The starting design is an antibody Fv modelled against a winged helix-turn-helix domain-containing protein from Pseudomonas, with both of its chains touching the target.

The target sequence, possibly a single domain of that protein: MDSTNQNINTCSTQSASIRSWLEAGKTITAGEALKQFSCFRLAARINDLRAEGMQISSRQIAVTNAQGKKVRVAEYELAKKVSA

The starting design: VH: QVQLVQSGAEVKKPGSSVKVSCKASGGTIRNFVISWVRQAPGQGLEWMGWIVSSYEAKNYAQKFQGRVIITADESSNTAYMELNSLKSEDTAVYYCAKGPLLQFDEDFFDDDYPNIIWGQGTMVTVSS VL: DIVLTQTPLSLPVSLGDQASISCRSSQSLVDSDGDNELHWYLQKPGQSPKLLIYKASNRASGVPDRFSGSGSGTDFTLKISRVEAEDLGVYFCSQNLDFATYTFGAGTKLELK

Co-folded model of the target and the binder:
Amino acid sequence: MDSTNQNINTCSTQSASIRSWLEAGKTITAGEALKQFSCFRLAARINDLRAEGMQISSRQIAVTNAQGKKVRVAEYELAKKVSA
Amino acid sequence: QVQLVQSGAEVKKPGSSVKVSCKASGGTIRNFVISWVRQAPGQGLEWMGWIVSSYEAKNYAQKFQGRVIITADESSNTAYMELNSLKSEDTAVYYCAKGPLLQFDEDFFDDDYPNIIWGQGTMVTVSS
Amino acid sequence: DIVLTQTPLSLPVSLGDQASISCRSSQSLVDSDGDNELHWYLQKPGQSPKLLIYKASNRASGVPDRFSGSGSGTDFTLKISRVEAEDLGVYFCSQNLDFATYTFGAGTKLELK
């Protein structure tokens, strides 16, 4: 994406932000994606990134959401390289 | 029984700013998405942006990025839309609208069923 | 990004006629859950828009069964089986795929001949 203006928050800009986040070695949950990137549909963006060839793994974790409720959510991260 | 009541009509000069309020009753704004949509006289609907106050999350339409500021005050149960550097083409009726309820059981549920309520609209006229 | 094209832009009818309005999207509106995120609104003169149909084919609460929606992917249709005077106004299609952005069609004015 060749845009110098990164203040437009589309599905593709959300995917790019999440890609950079994961490539920096960080994990992400849906609540973090909404807070950090205004992304409502993290699972959809992860699916897009996997279709682009990213190796993304997930696991279930317990968190407290912004409403104070304890919930279990998927946490995503870049999978380890096997052949590095 | 959610209702959205907007502030009154405004007449503004080019180059000024306007801030329209949208007060919710019958529900708590931190629990749903608030969108802002405008309609110039005789024209179609134009989405401006949305806010989810409980997550401090916002998104703006490209056309308004840099000129629009959407905020919410949970203590007064009121959302706001501020449009800066007004031009005559900004003359329009400005609506707030309630989107779907947020549900956070195991992950974000996209329970995208329509419980969409619109405010009555606020006419903003920009003239010299 | 996502462009919605409505046809026709003006639809003159007599009361009792069947009416049909088309909305085409520049890209698929099927979300990650398999739902079509295409919705229909009616705006009567001097009023706020009101939701008629959500997710392509579901009638909103209180909407008469003479309204029906159909289609999937990129091509969608709203039909009114017997137009009544209260149905006159401007119909908009709208998308909110994955809640990223919202787009509206230009509108179809349903008006008496």
């Amino acid at each position: 994406m060749d845009s110098t203006n990164q203040n437009i928050n589309t599905c593709s800009t959300q995917s790019a932000s999440i890609r950079s986040w994961l490539e920096a070695g960080k994990t992400i949950t849906a609540g973090e994606a909404l807070k950090q990137f205004s992304c409502f549909r993290l699972a959809a963006r992860i699916n897009d990134l996997r279709a682009e060839g990213m190796q993304i793994s997930s696991r279930q974790i317990a968190v407290t959401n912004a409403q104070g409720k304890k919930v279990r959510v998927a946490e995503y991260e870049l999978a380890k390289k096997v052949s590095a | 029984q959610v209702q959205l009541v907007q502030s009154g009509a405004e007449v503004k000069k080019p180059g000024s700013s306007v801030k329209v309020s949208c007060k919710a009753s019958g529900g708590t704004i931190r629990n749903f998405v608030i969108s802002w949509v405008r309609q110039a006289p005789g024209q179609g609907l134009e989405w401006m942006g949305w806010i989810v106050s409980s997550y401090e999350a916002k998104n703006y339409a490209q056309k308004f990025q840099g000129r629009v500021i959407i905020t919410a005050d949970e203590s007064s149960n009121t959302a706001y839309m501020e449009l800066n550097s007004l031009k005559s083409e900004d003359t329009a009726v400005y609506y707030c609208a309630k989107g779907p309820l947020l549900q956070f059981d195991e992950d974000f549920f996209d329970d995208d069923y329509p419980n969409i309520i619109w405010g009555q609209g606020t006419m903003v006229t920009v003239s010299s | 990004d996502i462009v919605l094209t409505q046809t026709p832009l003006s639809l003159p009818v007599s009361l009792g006629d069947q009416a049909s309005i088309s909305c085409r999207s520049s890209q698929s509106l099927v979300d990650s859950d398999g739902d079509n995120e295409l919705h229909w609104y009616l705006q009567k003169p001097g009023q706020s828009p009101k939701l008629l149909i959500y997710k392509a084919s579901n009638r909103a609460s209180g909407v008469p069964d003479r309204f029906s929606g159909s289609g999937s992917g990129t091509d969608f249709t709203l039909k009114i089986s017997r137009v009544e005077a209260e149905d006159l106004g401007v119909y908009f299609c709208s998308q909110n795929l994955d809640f990223a952005t919202y787009t509206f069609g230009a509108g179809t004015k349903l008006e008496l001949k």

All structures and binding effects here are predicted by computation, not measured. Binder residues carry H: or L: for the heavy or light chain and are numbered sequentially along each; target residues have no prefix.

The heavy chain covers a largely nonpolar patch. H:Val33, H:Trp50 and H:Val52 gather around Phe40, H:Tyr55 and H:Ala57 meet Leu34, and H:Glu56 pairs with Lys35. The light chain supplies complementary charge, with L:Asp31, L:Asp33 and L:Asp98 forming salt bridges to Arg41. Each design below is built from the template, meaning the best design so far.

## Design 1: L:D98N

The L:D98N variant's predicted binding underperforms the template's. In CDR-L3, L:Asp98 forms salt bridges with Arg41 and Arg45. Asparagine has a similar shape but no charge, so lost attraction is a plausible cause, although the variant cannot be placed reliably on the target.

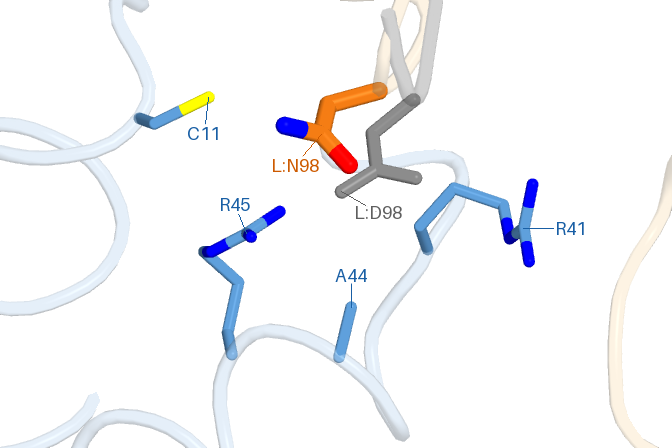
L:D98N near Arg41 and Arg45, with the old side chain gray, the new one orange and target residues blue. Here and below, any dashes link polar atoms that lie close in one sampled model; the text counts only contacts that most of the models share.

## Design 2: H:F104A/L:D98N

With H:F104A/L:D98N, computed binding comes out far weaker than for the template. Besides the charge, this removes the CDR-H3 ring that lies against Asn65 and Gln67. The drop exceeds that of L:D98N alone, suggesting that alanine adds a cost, but the pose is too uncertain to show why.

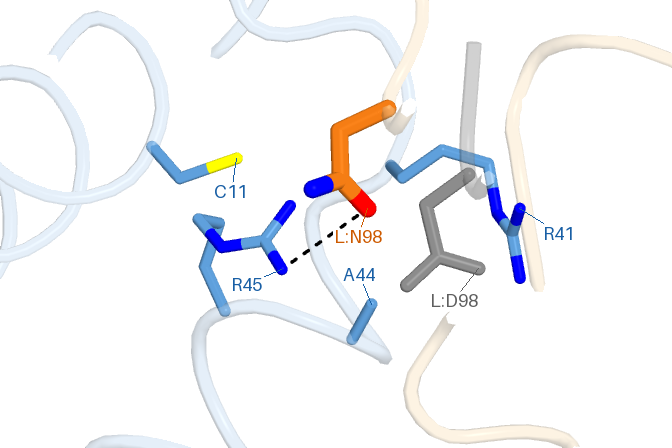
The L:D98N substitution with Cys11, Arg41, Ala44 and Arg45.

## Design 3: H:Y55N

The H:Y55N change is predicted to hurt binding severely. H:Tyr55, in CDR-H2, spans Gly31, Leu34 and Ala66 and hydrogen-bonds to the Ala66 backbone. Small, polar asparagine probably cannot cover that surface, though no dependable pose emerges.

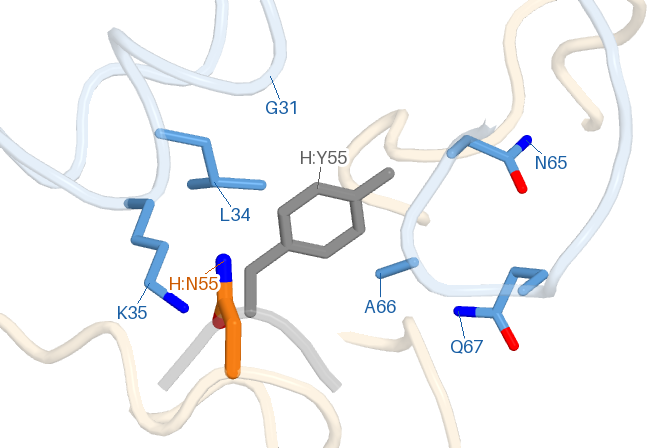
H:Y55N laid onto the earlier design's pose, near Gly31, Leu34 and Ala66.

## Design 4: H:A57Q

The H:A57Q variant is expected to show much weaker binding than the template. The methyl group of H:Ala57, in CDR-H2, rests against Leu34. A longer, polar glutamine may crowd this spot, but its placement is unresolved. The starting design remains the template.

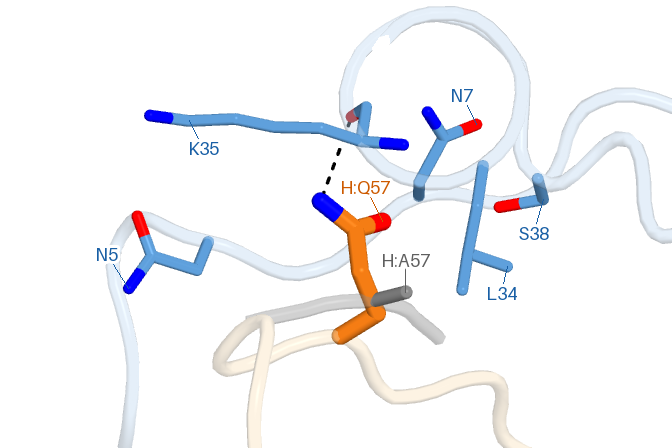
H:A57Q beside Leu34, Lys35 and Ser38.

## Design 5: H:F104P

The H:F104P variant outperforms the template in modelled binding. Phenylalanine touches Asn65 and Gln67, with a hydrogen bond from its backbone to Asn65; proline instead meets Ala30 on a target helix. Since proline restricts the backbone, it may favor a useful CDR-H3 shape that alanine does not. This design becomes the template.

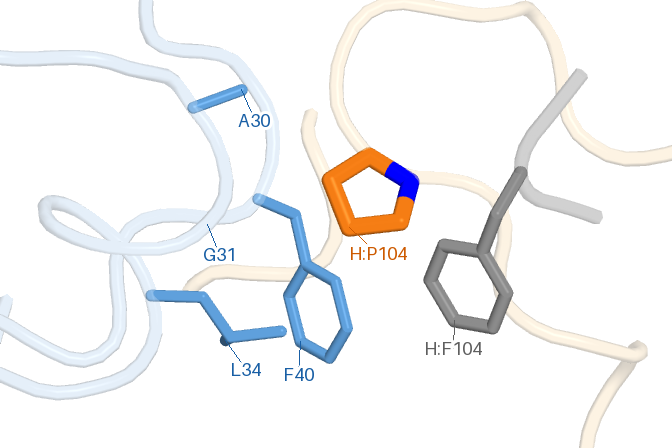
H:F104P near Ala30 and Gly31, with the old binder laid onto the new pose.

## Design 6: H:Y55F/L:D98N

With H:Y55F/L:D98N, predicted binding comes out weaker than for the template. H:Phe55 keeps Gly31 and Leu34 but loses Ala66, while L:Asn98 leaves Arg41 and Arg45 for Cys11. The binder also repositions, gaining some nonpolar contacts but breaking the salt bridge from H:Glu56 to Lys35 and hydrogen bonds to Ser38 and Asn9. This pair alone cannot apportion the loss.

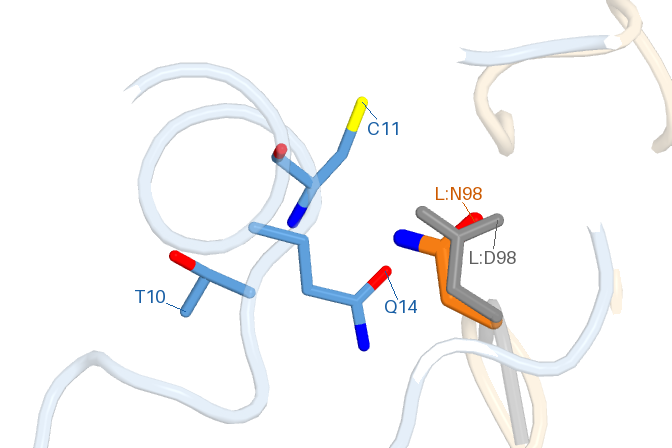
L:D98N near Thr10, Cys11 and Gln14, with the old binder laid onto the new pose.

## Design 7: H:Y55F

The H:Y55F change alone hurts computed binding. The ring still covers Gly31 and Leu34 but no longer reaches Ala66. Only the hydroxyl has been removed, so tyrosine's polar tip appears to contribute along with its ring.

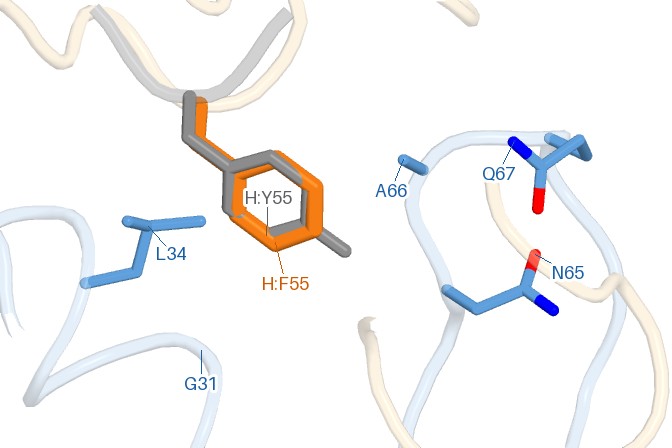
H:Y55F with Gly31, Leu34 and Ala66.

## Design 8: L:E37Y/L:A60F

The L:E37Y/L:A60F variant is expected to show stronger binding than the template. In CDR-L1, L:Glu37 has no lasting target partner, whereas tyrosine hydrogen-bonds to Arg41. Position L:60, in CDR-L2, lacks a stable contact either way. Elsewhere, H:Asp107 gains a hydrogen bond to the Ala43 backbone, and L:Asp31 pairs with Arg45 while nearing the like-charged Asp48. Some CDR-H2 contacts lapse, including that of H:Tyr55 with Ala66.

The new tyrosine is the likelier contributor, but neither substitution is tested alone. Both enter the template.

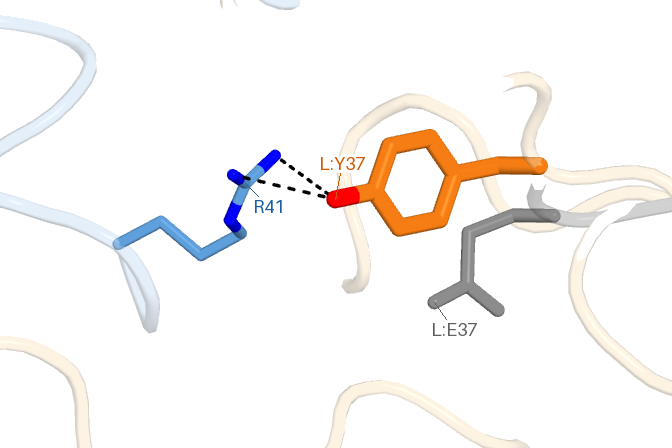
L:E37Y beside Arg41.

## Design 9: H:L101Y

The H:L101Y variant's predicted binding parallels the template's. Neither side chain at this CDR-H3 position engages the target consistently, which may explain the tolerance, even though H:Asp107 and L:Asp98 give up some contacts. The substitution is not kept.

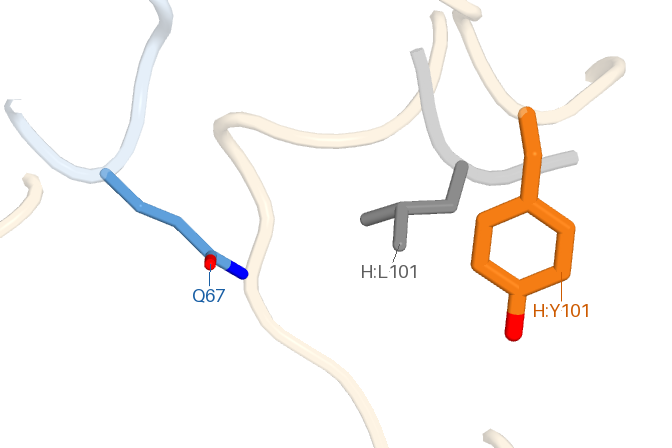
H:L101Y with Gln67.

## Design 10: H:D107W

With H:D107W, modelled binding comes out weaker than for the template. H:Asp107, in CDR-H3, lies against Arg41 and hydrogen-bonds to the backbone of Leu42 and Ala43. A carboxylate readily accepts bonds from backbone NH groups, which tryptophan cannot mimic. The indole settles on Ala30 and Gly31 instead, and H:Phe108 loses Gly31 and Leu34, perhaps displaced by its neighbor.

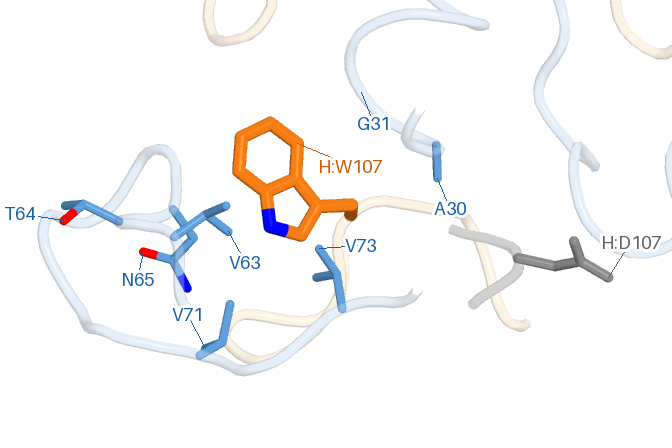
H:D107W near Ala30 and Gly31, with the old binder laid onto the new pose.

## Design 11: H:D112E/L:F99Y

The H:D112E/L:F99Y change is predicted to hurt binding. In CDR-H3, H:Asp112 grazes Arg41, while glutamate finds no regular partner. In CDR-L3, L:Phe99 touches Phe40 and Arg41, while tyrosine keeps only Phe40. The binder moves, gaining a salt bridge from H:Asp105 to Lys69 but pulling H:Phe108 off Gly31 and Leu34. Either conservative substitution could be responsible.

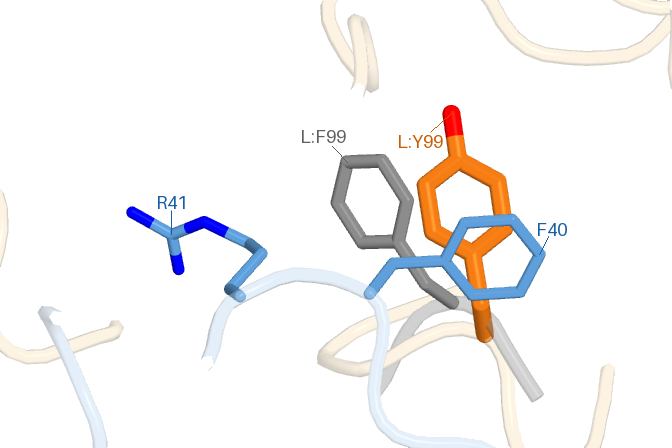
L:F99Y beside Phe40 and Arg41.

## Design 12: H:D107L

The H:D107L variant is expected to bind more weakly than the template. Leucine touches Ala30 in place of Arg41 and the Leu42 and Ala43 backbone, and L:Asp98 loses Asn9 and Thr10. As with tryptophan, nonpolar contact seems a poor exchange for the aspartate's hydrogen bonds.

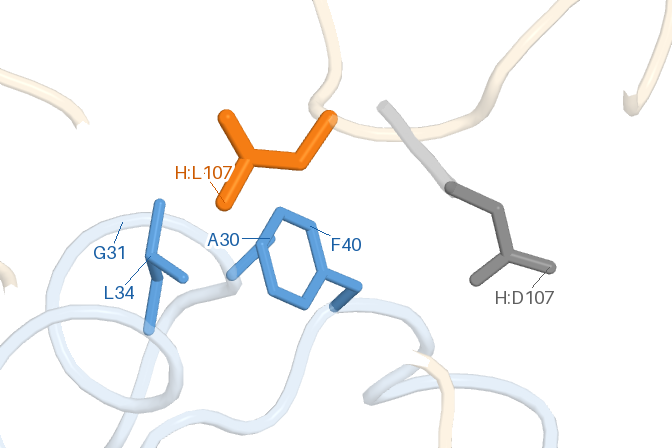
H:D107L near Ala30 and Leu34, with the old binder laid onto the new pose.

## Design 13: H:W50F

The H:W50F variant underperforms the template in computed binding. In the template, this CDR-H2 tryptophan stretches across Leu34, Ser38 and Phe40. Phenylalanine retains Ser38 and Phe40 but misses Leu34, suggesting that the patch rewards the larger ring system.

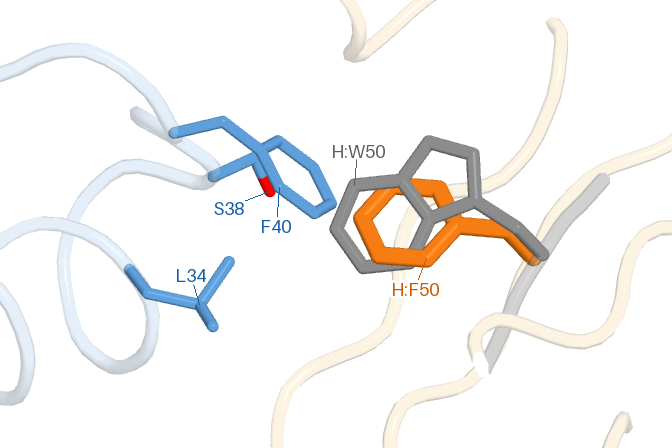
H:W50F with Leu34, Ser38 and Phe40.

## Design 14: H:N59T

With H:N59T, predicted binding comes out weaker than for the template. In CDR-H2, H:Asn59 hydrogen-bonds to Asn9, whereas the shorter threonine bonds to Ser38. H:Asp107 also loses its bond to the Ala43 backbone. The new partner apparently does not make up for these losses.

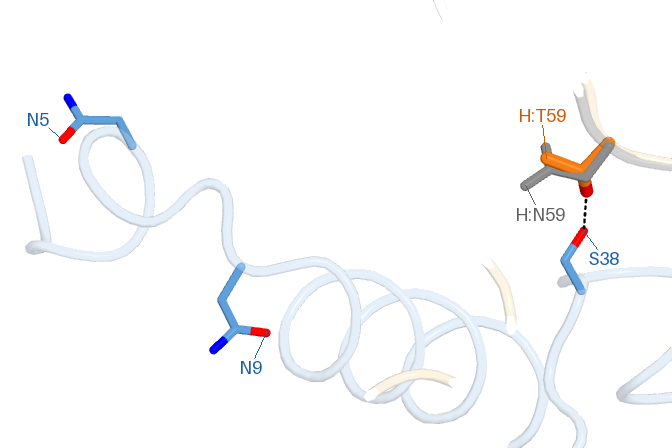
H:N59T with Asn5, Asn9 and Ser38.

## Design 15: H:R30F/L:Y37L

The H:R30F/L:Y37L change hurts modelled binding greatly. In CDR-H1, phenylalanine sits against Ala66, which H:Arg30 only skims, but L:Leu37 cannot make tyrosine's hydrogen bond to Arg41. H:Phe108 also leaves Gly31, Leu34 and Phe40, while contacts appear at Asn7 and Ala43. The result fits a useful role for L:Tyr37, although H:R30F may share the blame.

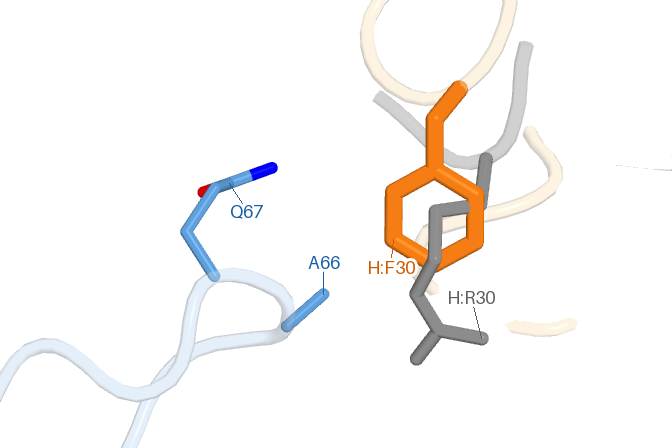
H:R30F beside Ala66 and Gln67.

## Design 16: L:F99G

The L:F99G variant is expected to bind more strongly than the template. The CDR-L3 phenylalanine presses against Phe40 and Arg41, which glycine hardly reaches, so the local contacts do not explain the gain. Elsewhere, H:Ser54 and H:Tyr55 gain Ala66 and H:Phe109 gains Leu34, while H:Asp107 and H:Phe108 lose contacts. Extra room or flexibility may let the heavy-chain loops settle better, which the bulky tyrosine of design 11 would not offer. This design becomes the template.

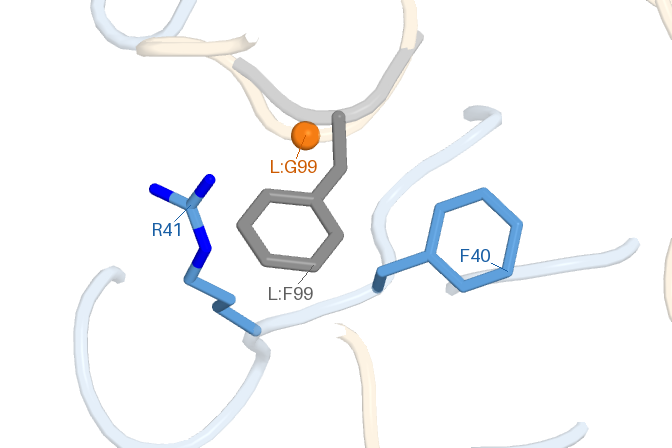
L:F99G beside Phe40 and Arg41.

## Design 17: H:L102Y/H:Y113N

The H:L102Y/H:Y113N variant's predicted binding roughly matches the template's. Both positions are in CDR-H3. H:Tyr102 reaches Leu34, where leucine has no persistent contact, and position H:113 has none before or after. An added contact need not bring a net gain, and the pair is not kept.

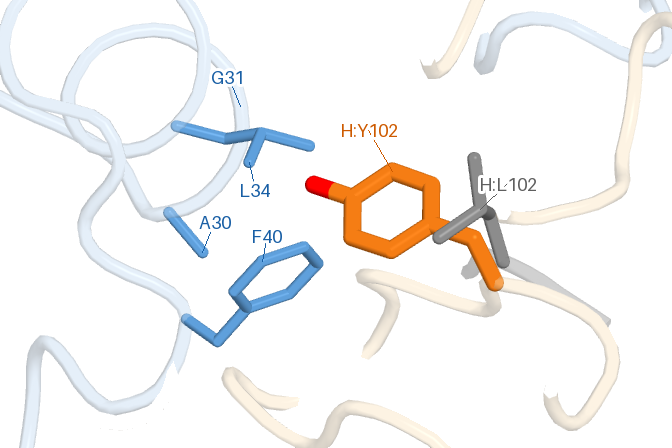
H:L102Y with Ala30, Gly31, Leu34 and Phe40.

## What the target wants

Design 16 is the best overall, carrying H:F104P/L:E37Y/L:A60F/L:F99G. Its predicted binding is far better than the starting design's, and its interface is modelled with moderate confidence.

The final design: VH: QVQLVQSGAEVKKPGSSVKVSCKASGGTIRNFVISWVRQAPGQGLEWMGWIVSSYEAKNYAQKFQGRVIITADESSNTAYMELNSLKSEDTAVYYCAKGPLLQPDEDFFDDDYPNIIWGQGTMVTVSS VL: DIVLTQTPLSLPVSLGDQASISCRSSQSLVDSDGDNYLHWYLQKPGQSPKLLIYKASNRFSGVPDRFSGSGSGTDFTLKISRVEAEDLGVYFCSQNLDGATYTFGAGTKLELK

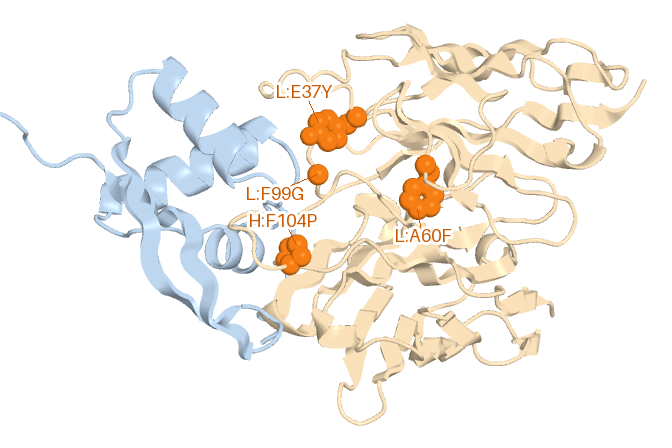
The whole final complex, with the target pale blue, the binder pale orange and side chains that differ from the start as orange spheres.

Over Gly31, Leu34 and Phe40, the predictions favor broad aromatic side chains beside small nonpolar ones: tryptophan at H:50, tyrosine at H:55 and alanine at H:57. H:Val33, H:Val52 and H:Phe109 complete this cover in the final model, while H:Glu56 and H:Asp105 pair with Lys35 and Lys69.

Around Arg41 and Arg45, they favor acidic and polar partners. L:Asp31 and H:Asp111 supply the final salt bridges, and L:Tyr37, introduced together with L:Phe60, lies against Arg41. Aspartate is also preferred at L:98 and H:107, although both are tested only in earlier templates and end up with different partners, L:Asp98 near Asn9 and Thr10, and H:Asp107 at Val73 and Ala74. Proline at H:104 and glycine at L:99 are each favored over phenylalanine, probably through loop shape.

The predictions argue against trimming the aromatics at H:50 and H:55, putting glutamine at H:57 or threonine at H:59, neutralizing L:Asp98, and placing a large hydrophobic side chain at H:107.